Q: What is the target?

A: A protein from a Rhodobiaceae bacterium that contains a phage tail assembly chaperone-like domain. The sequence here may cover just one domain.

Q: The target reads: MSKTIVNLTNPGKDPVDGDEIEERQGSLTINYTYLKSSETEDDKARFWRDMELKNTDPMASIPDWPNRDKYLAYRTKLRDWPSTSDFPDTKPTL

The starting 94-residue minibinder reads: PSFDEVLDIVRSILQEEGDLRAAAKVLLDNYSSASEIVDFLNEAIRRGEIEAQIVLRILNNAVMILIFDPVPGYSESDIRRLANRANQLEDELQ

Where do they meet?

A: Along the target's helical Phe47, Trp48, Met51, Lys54, Asn55, Pro58 and Met59, and a loop bearing Trp65, Pro66 and Asn67. All structures and outcomes here are computed, not measured. Each candidate mutates the template, meaning the best binder so far.

Q: The first candidate changes Gln15 to Arg and Phe68 to Leu. Gln15, in helix 1, grazes target Pro66; Phe68, in helix 4, rests against target Phe47 and Trp48. Does this strengthen the predicted hold?

A: No, it gets far weaker, with no reliable pose. Leucine may cover that aromatic patch poorly, though Arg15 could also contribute.

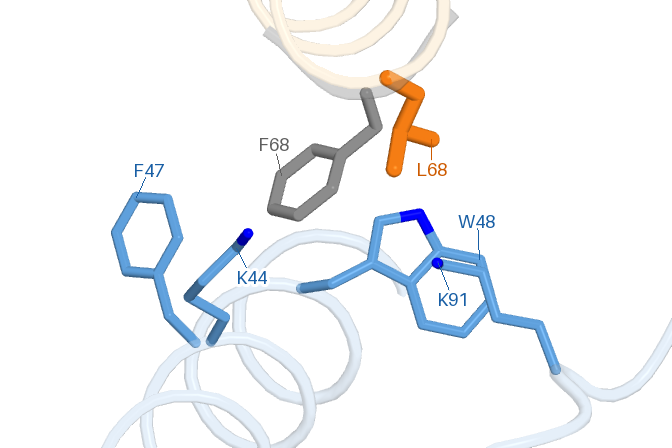
Phe68 to Leu on the template's pose near target Phe47 and Trp48, with the old side chain gray, the new orange and target residues blue. Here and below, any dashes link polar atoms that lie close in one sampled model; the description keeps to bonds found in a majority of the models.

Q: In helix 4, Arg57 lies against target Pro58 and Lys54, and Met64 against target Trp48 and Met51. Do Arg57 to Phe and Met64 to Ala outperform the template in the predictions?

A: Yes, by far, and this becomes the template. Phe57 sits on Pro58, while Ala64 only brushes target Met51 and Asn55. The binder shifts: its Leu20 reaches Pro58, its Phe68 reaches Met51, and its Arg21 forms a salt bridge with target Glu52. Removing a positive charge beside Lys54 plausibly helps, as may the room alanine leaves, but their effects cannot be separated.

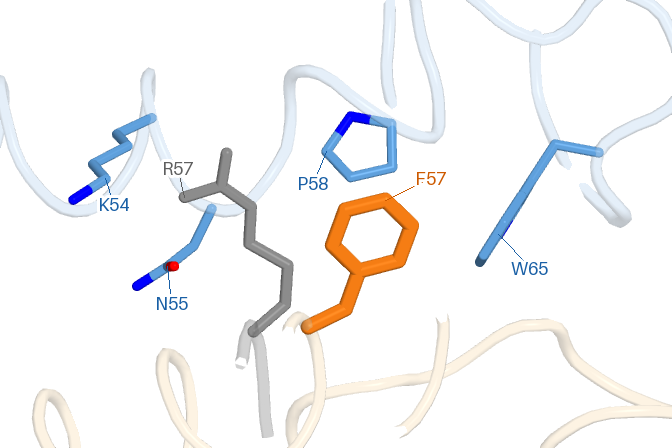
Arg57 to Phe beside target Lys54, Asn55, Pro58 and Trp65.

Q: Are Arg21 to Gln, at that salt bridge in helix 2, and Phe57 to Ala, over target Pro58, likely to strengthen binding?

A: No, they probably weaken it greatly. Both new residues scarcely reach their partners, and the binder moves, its Asn60 gaining a backbone hydrogen bond to target Asn55. That apparently cannot replace the lost charge pair and ring.

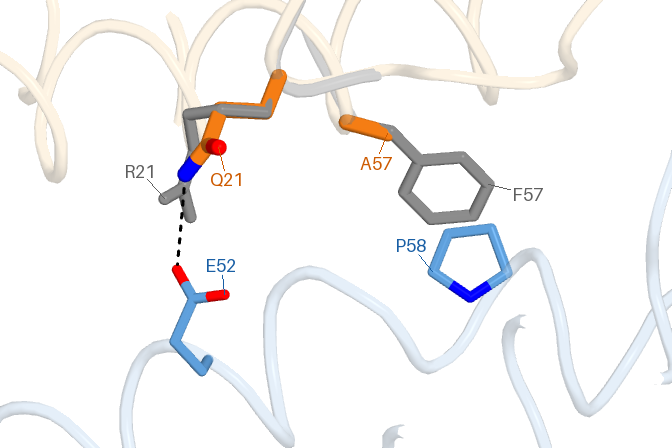
Phe57 to Ala and Arg21 to Gln near target Pro58 and Glu52, with the template laid onto the new pose.

Q: Glu17, in helix 1, has a backbone hydrogen bond to target Asn67; Gln53, in helix 4, has no lasting contact. Do Glu17 to Ser and Gln53 to Asp tighten the modelled grip?

A: Yes, and both join the template. The pose shifts, Ser17 keeps the hydrogen bond, and Asp53 makes no steady contact. These contacts do not explain the gain.

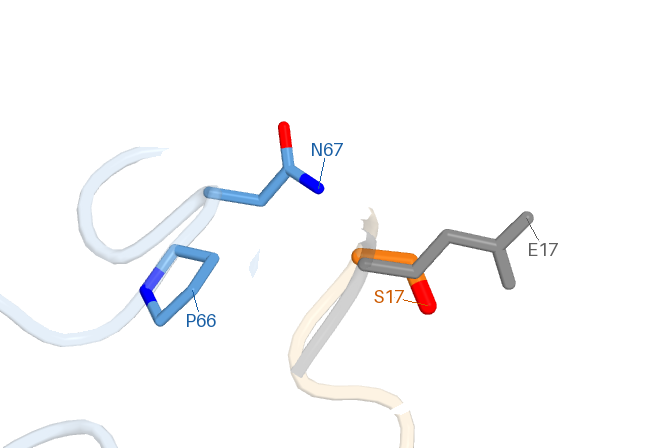
Glu17 to Ser beside target Pro66 and Asn67.

Q: Arg21 pairs with target Glu52, and Ile67, in helix 4, skims target Phe47. Are Arg21 to Asn and Ile67 to Leu predicted to beat the template?

A: No, they fall far short, without a dependable pose. Short, neutral asparagine cannot form the salt bridge, a likely cause.

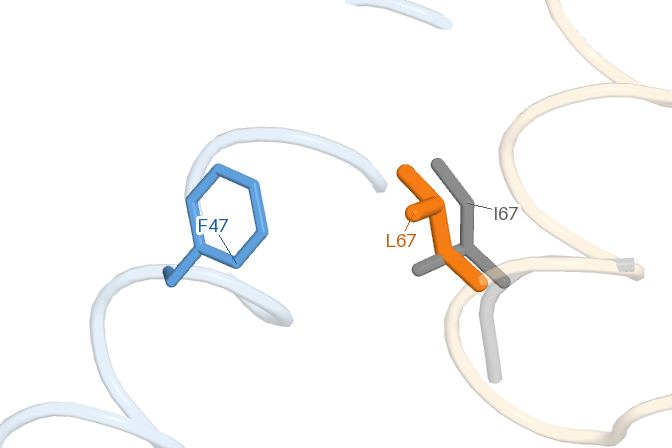
Ile67 to Leu near target Phe47.

Q: Is Ile67 to Leu likely to help alongside Phe57 to Tyr, at the target Pro58 contact?

A: No, the pair is probably neutral, so the template stays. Tyr57 still covers Pro58, and Leu67 settles against target Met51. Either aromatic ring seems to suit proline's flat, nonpolar face. Leu67 being tolerated here also points to Asn21 in the previous loss.

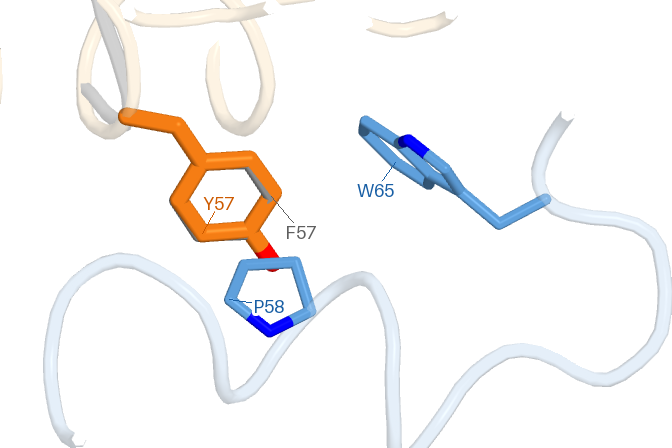
Phe57 to Tyr near target Pro58 and Trp65, with the template laid onto the new pose.

Q: Does Ile67 to Leu with Gln15 to Leu, at the edge of target Pro66, strengthen predicted binding?

A: No, it gets weaker. Leu15 still only grazes Pro66, and in a shifted pose Leu67 brushes target Met1 and Gln25. The added hydrophobic surface at 15 apparently finds little to bury against.

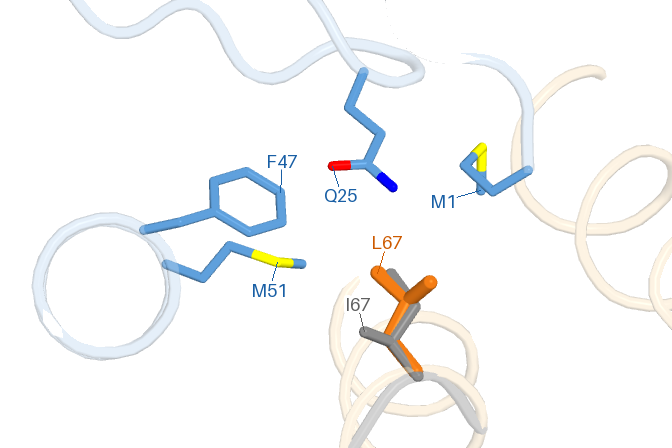
Ile67 to Leu with target Met1, Gln25, Phe47 and Met51, the template laid onto the new pose.

Q: Val71, in a loop, and Leu82, in helix 5, make no steady target contact. Do Val71 to Arg and Leu82 to Ile outperform the template?

A: No, predicted binding is on par, and neither is kept. The new residues also stay clear of the target, which presumably explains it.

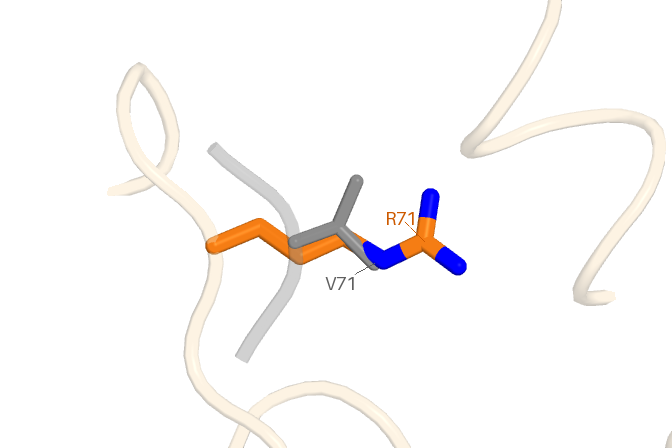
Val71 to Arg, with no target residue close enough to draw.

Q: Asp19, in a loop, lightly touches target Tyr71, and Phe57 covers target Pro58. Are Asp19 to Glu and Phe57 to Ile likely to strengthen binding?

A: No, they probably weaken it sharply, and no trustworthy pose emerges. Branched isoleucine may fit proline less well than a ring, though Glu19 may share the blame.

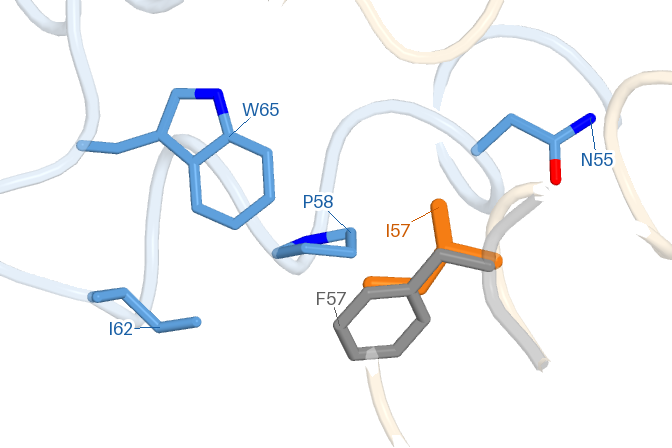
Phe57 to Ile on the template's pose, near target Asn55, Pro58, Ile62 and Trp65.

Q: Leu20, in helix 2, nestles among target Pro58, Met59 and Trp65; Phe68 meets target Phe47, Trp48 and Met51. Do Leu20 to Ile and Phe68 to His improve the computed hold?

A: No, it becomes far weaker, with no clear placement. Isoleucine branches nearer the backbone and histidine is more polar, so either could spoil a hydrophobic fit.

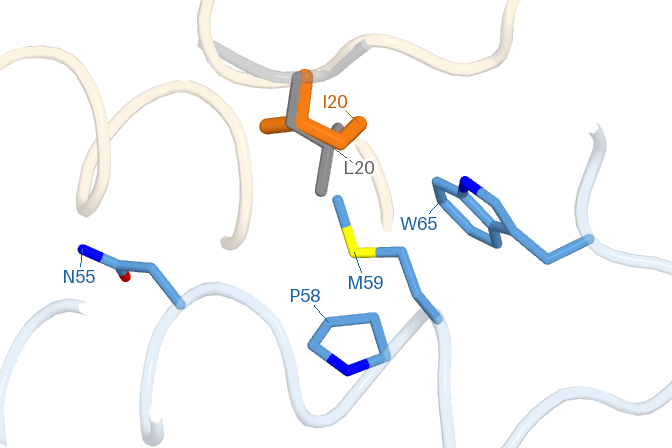
Leu20 to Ile on the template's pose, near target Pro58, Met59 and Trp65.

Q: Is Leu20 to Ala, with Ser17 to Thr at the backbone bond to target Asn67, predicted to outperform the template?

A: No, it does far worse, and its pose is uncertain. Alanine is probably too small to fill leucine's place, while threonine's part is unknown.

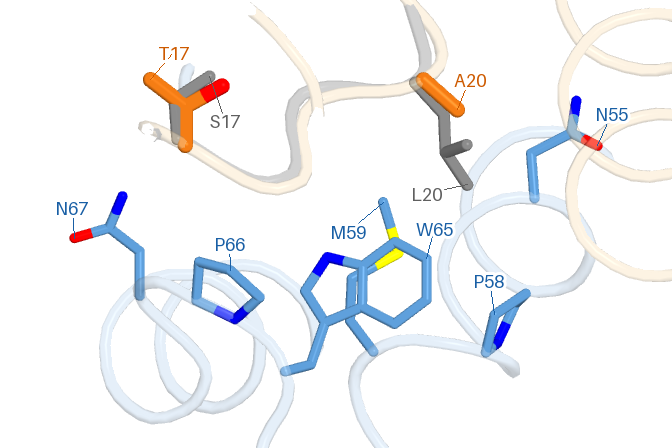
Leu20 to Ala and Ser17 to Thr on the template's pose, near target Pro58, Met59, Trp65 and Asn67.

Q: Are Ser17 to Ile and Arg21 to Glu, facing target Asn67 and Glu52 respectively, likely to strengthen binding?

A: No, a large loss is expected, with no credible pose. Glu21 would put like charges where the salt bridge was, and Ile17 might crowd the target's loop.

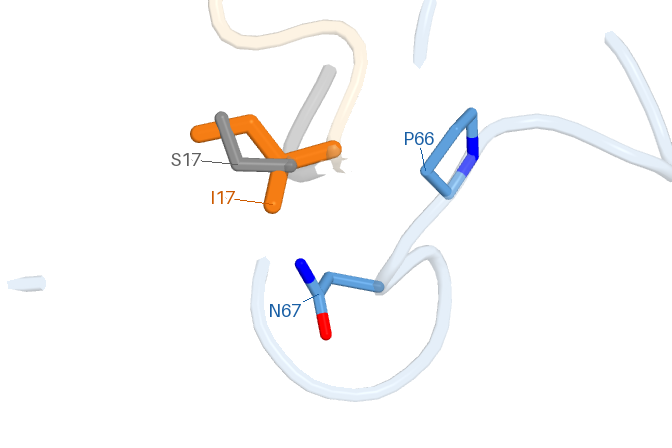
Ser17 to Ile on the template's pose, beside target Pro66 and Asn67.

Q: Do Asp19 to Arg, by target Tyr71, and Phe68 to Ile, on the patch around target Trp48, strengthen modelled binding?

A: No, it weakens greatly, and the binder cannot be placed reliably. Losing the ring may again matter, although the charge reversal at 19 clouds that reading.

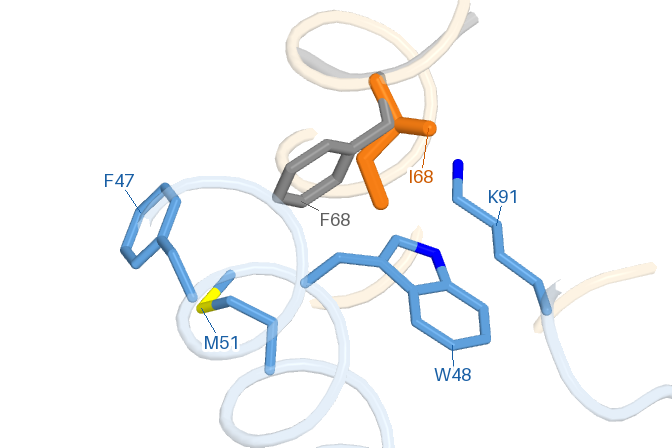
Phe68 to Ile on the template's pose, near target Phe47, Trp48 and Met51.

Q: Ser17 and the loop residue Gly18 make backbone hydrogen bonds to target Asn67 and Trp65. Do Ser17 to Trp and Gly18 to Tyr beat the template in the predictions?

A: No, they do far worse, in a different pose. Trp17 meets target Tyr32, while Tyr18 lies against target Trp48, Met51 and Glu52, hydrogen bonding to Glu52 and, through backbone, Asn55. The original turn probably has no room for such bulk.

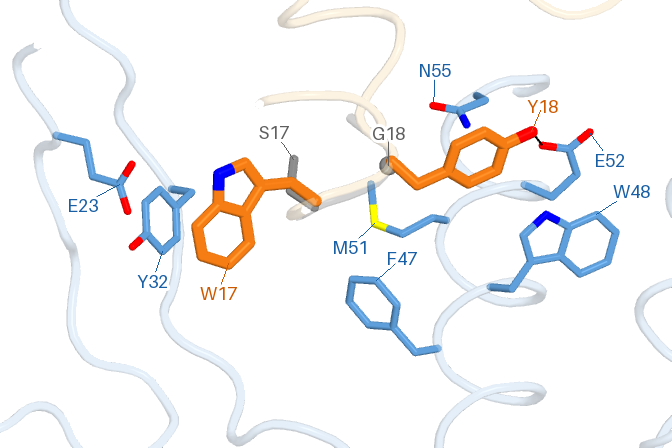
Gly18 to Tyr and Ser17 to Trp near target Tyr32, Trp48, Met51 and Glu52, with the template laid onto the new pose.

Q: Leu20 sits by target Pro58, Met59 and Trp65, and Asn60, in helix 4, brushes target Asn55. Are Leu20 to Phe and Asn60 to Val likely to help?

A: No, binding probably weakens a great deal. The binder docks differently: Val60 takes over leucine's partners, and Phe20 lies against Asn55 with a backbone hydrogen bond. Phenylalanine may be too large for the original spot.

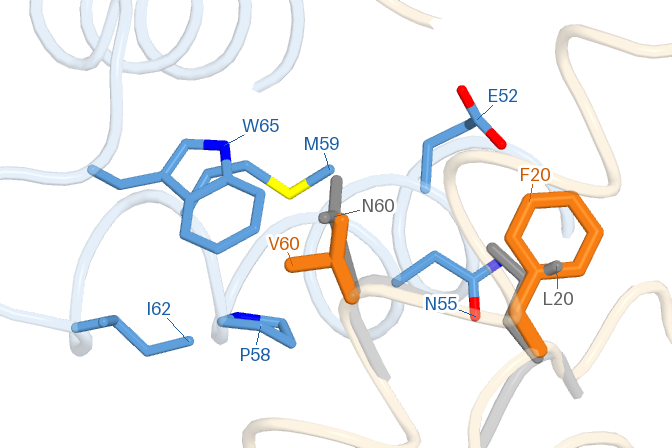
Leu20 to Phe and Asn60 to Val near target Asn55, Pro58, Met59 and Trp65, with the template laid onto the new pose.

Q: Do Arg21 to Asn, opposite target Glu52, and Phe68 to Ile, opposite target Phe47, Trp48 and Met51, strengthen the predicted hold?

A: No, it is far weaker, with no convincing pose. Giving up both the salt bridge and the aromatic contact is the likely reason.

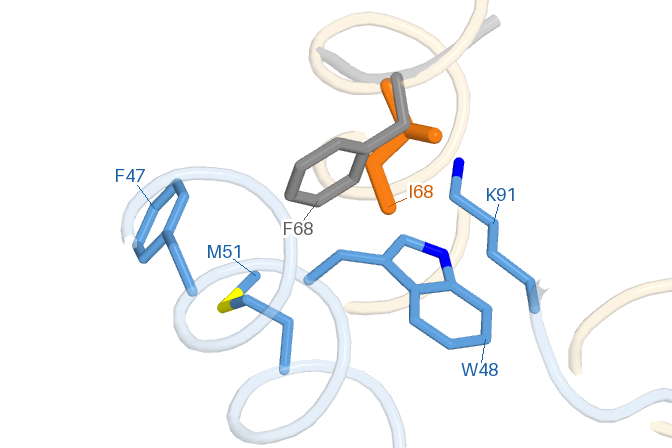
Phe68 to Ile on the template's pose, beside target Phe47, Trp48 and Met51.

Q: Which design is best overall?

A: The one carrying Glu17 to Ser, Gln53 to Asp, Arg57 to Phe and Met64 to Ala. It is predicted to bind far better than the start, with a confidently modelled interface.

Its sequence is: PSFDEVLDIVRSILQESGDLRAAAKVLLDNYSSASEIVDFLNEAIRRGEIEADIVLFILNNAVAILIFDPVPGYSESDIRRLANRANQLEDELQ

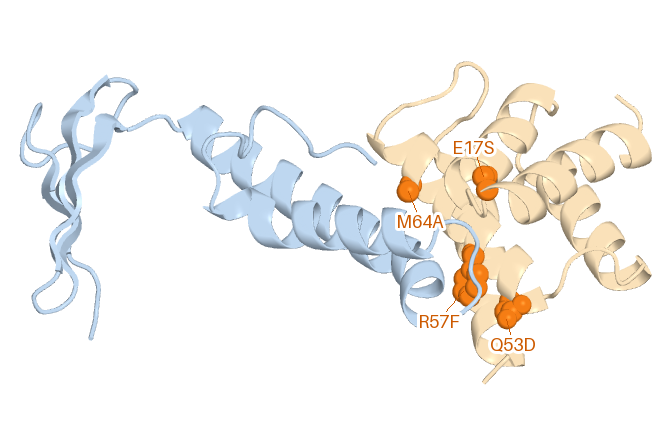
The final complex, target pale blue and binder pale orange, with the mutated side chains as orange spheres.

Q: What does this target want from a binder?

A: The predictions favor leucine at binder position 20 against target Pro58, Met59 and Trp65; an aromatic ring at 57 over Pro58; phenylalanine at 68 against Phe47, Trp48 and Met51; and arginine at 21 opposite Glu52. The binder's compact Ser17 and Gly18 make backbone bonds to target Asn67 and Trp65, while its Ile54 and Asn61 rest on Trp65 and Asn55.

They disfavor bulk at 17 and 18, reshaping Leu20, losing the charge at 21, replacing Phe68, and nonaromatic residues at 57, including a positive one beside target Lys54. Because the mutations come in pairs, each single-position preference remains an inference.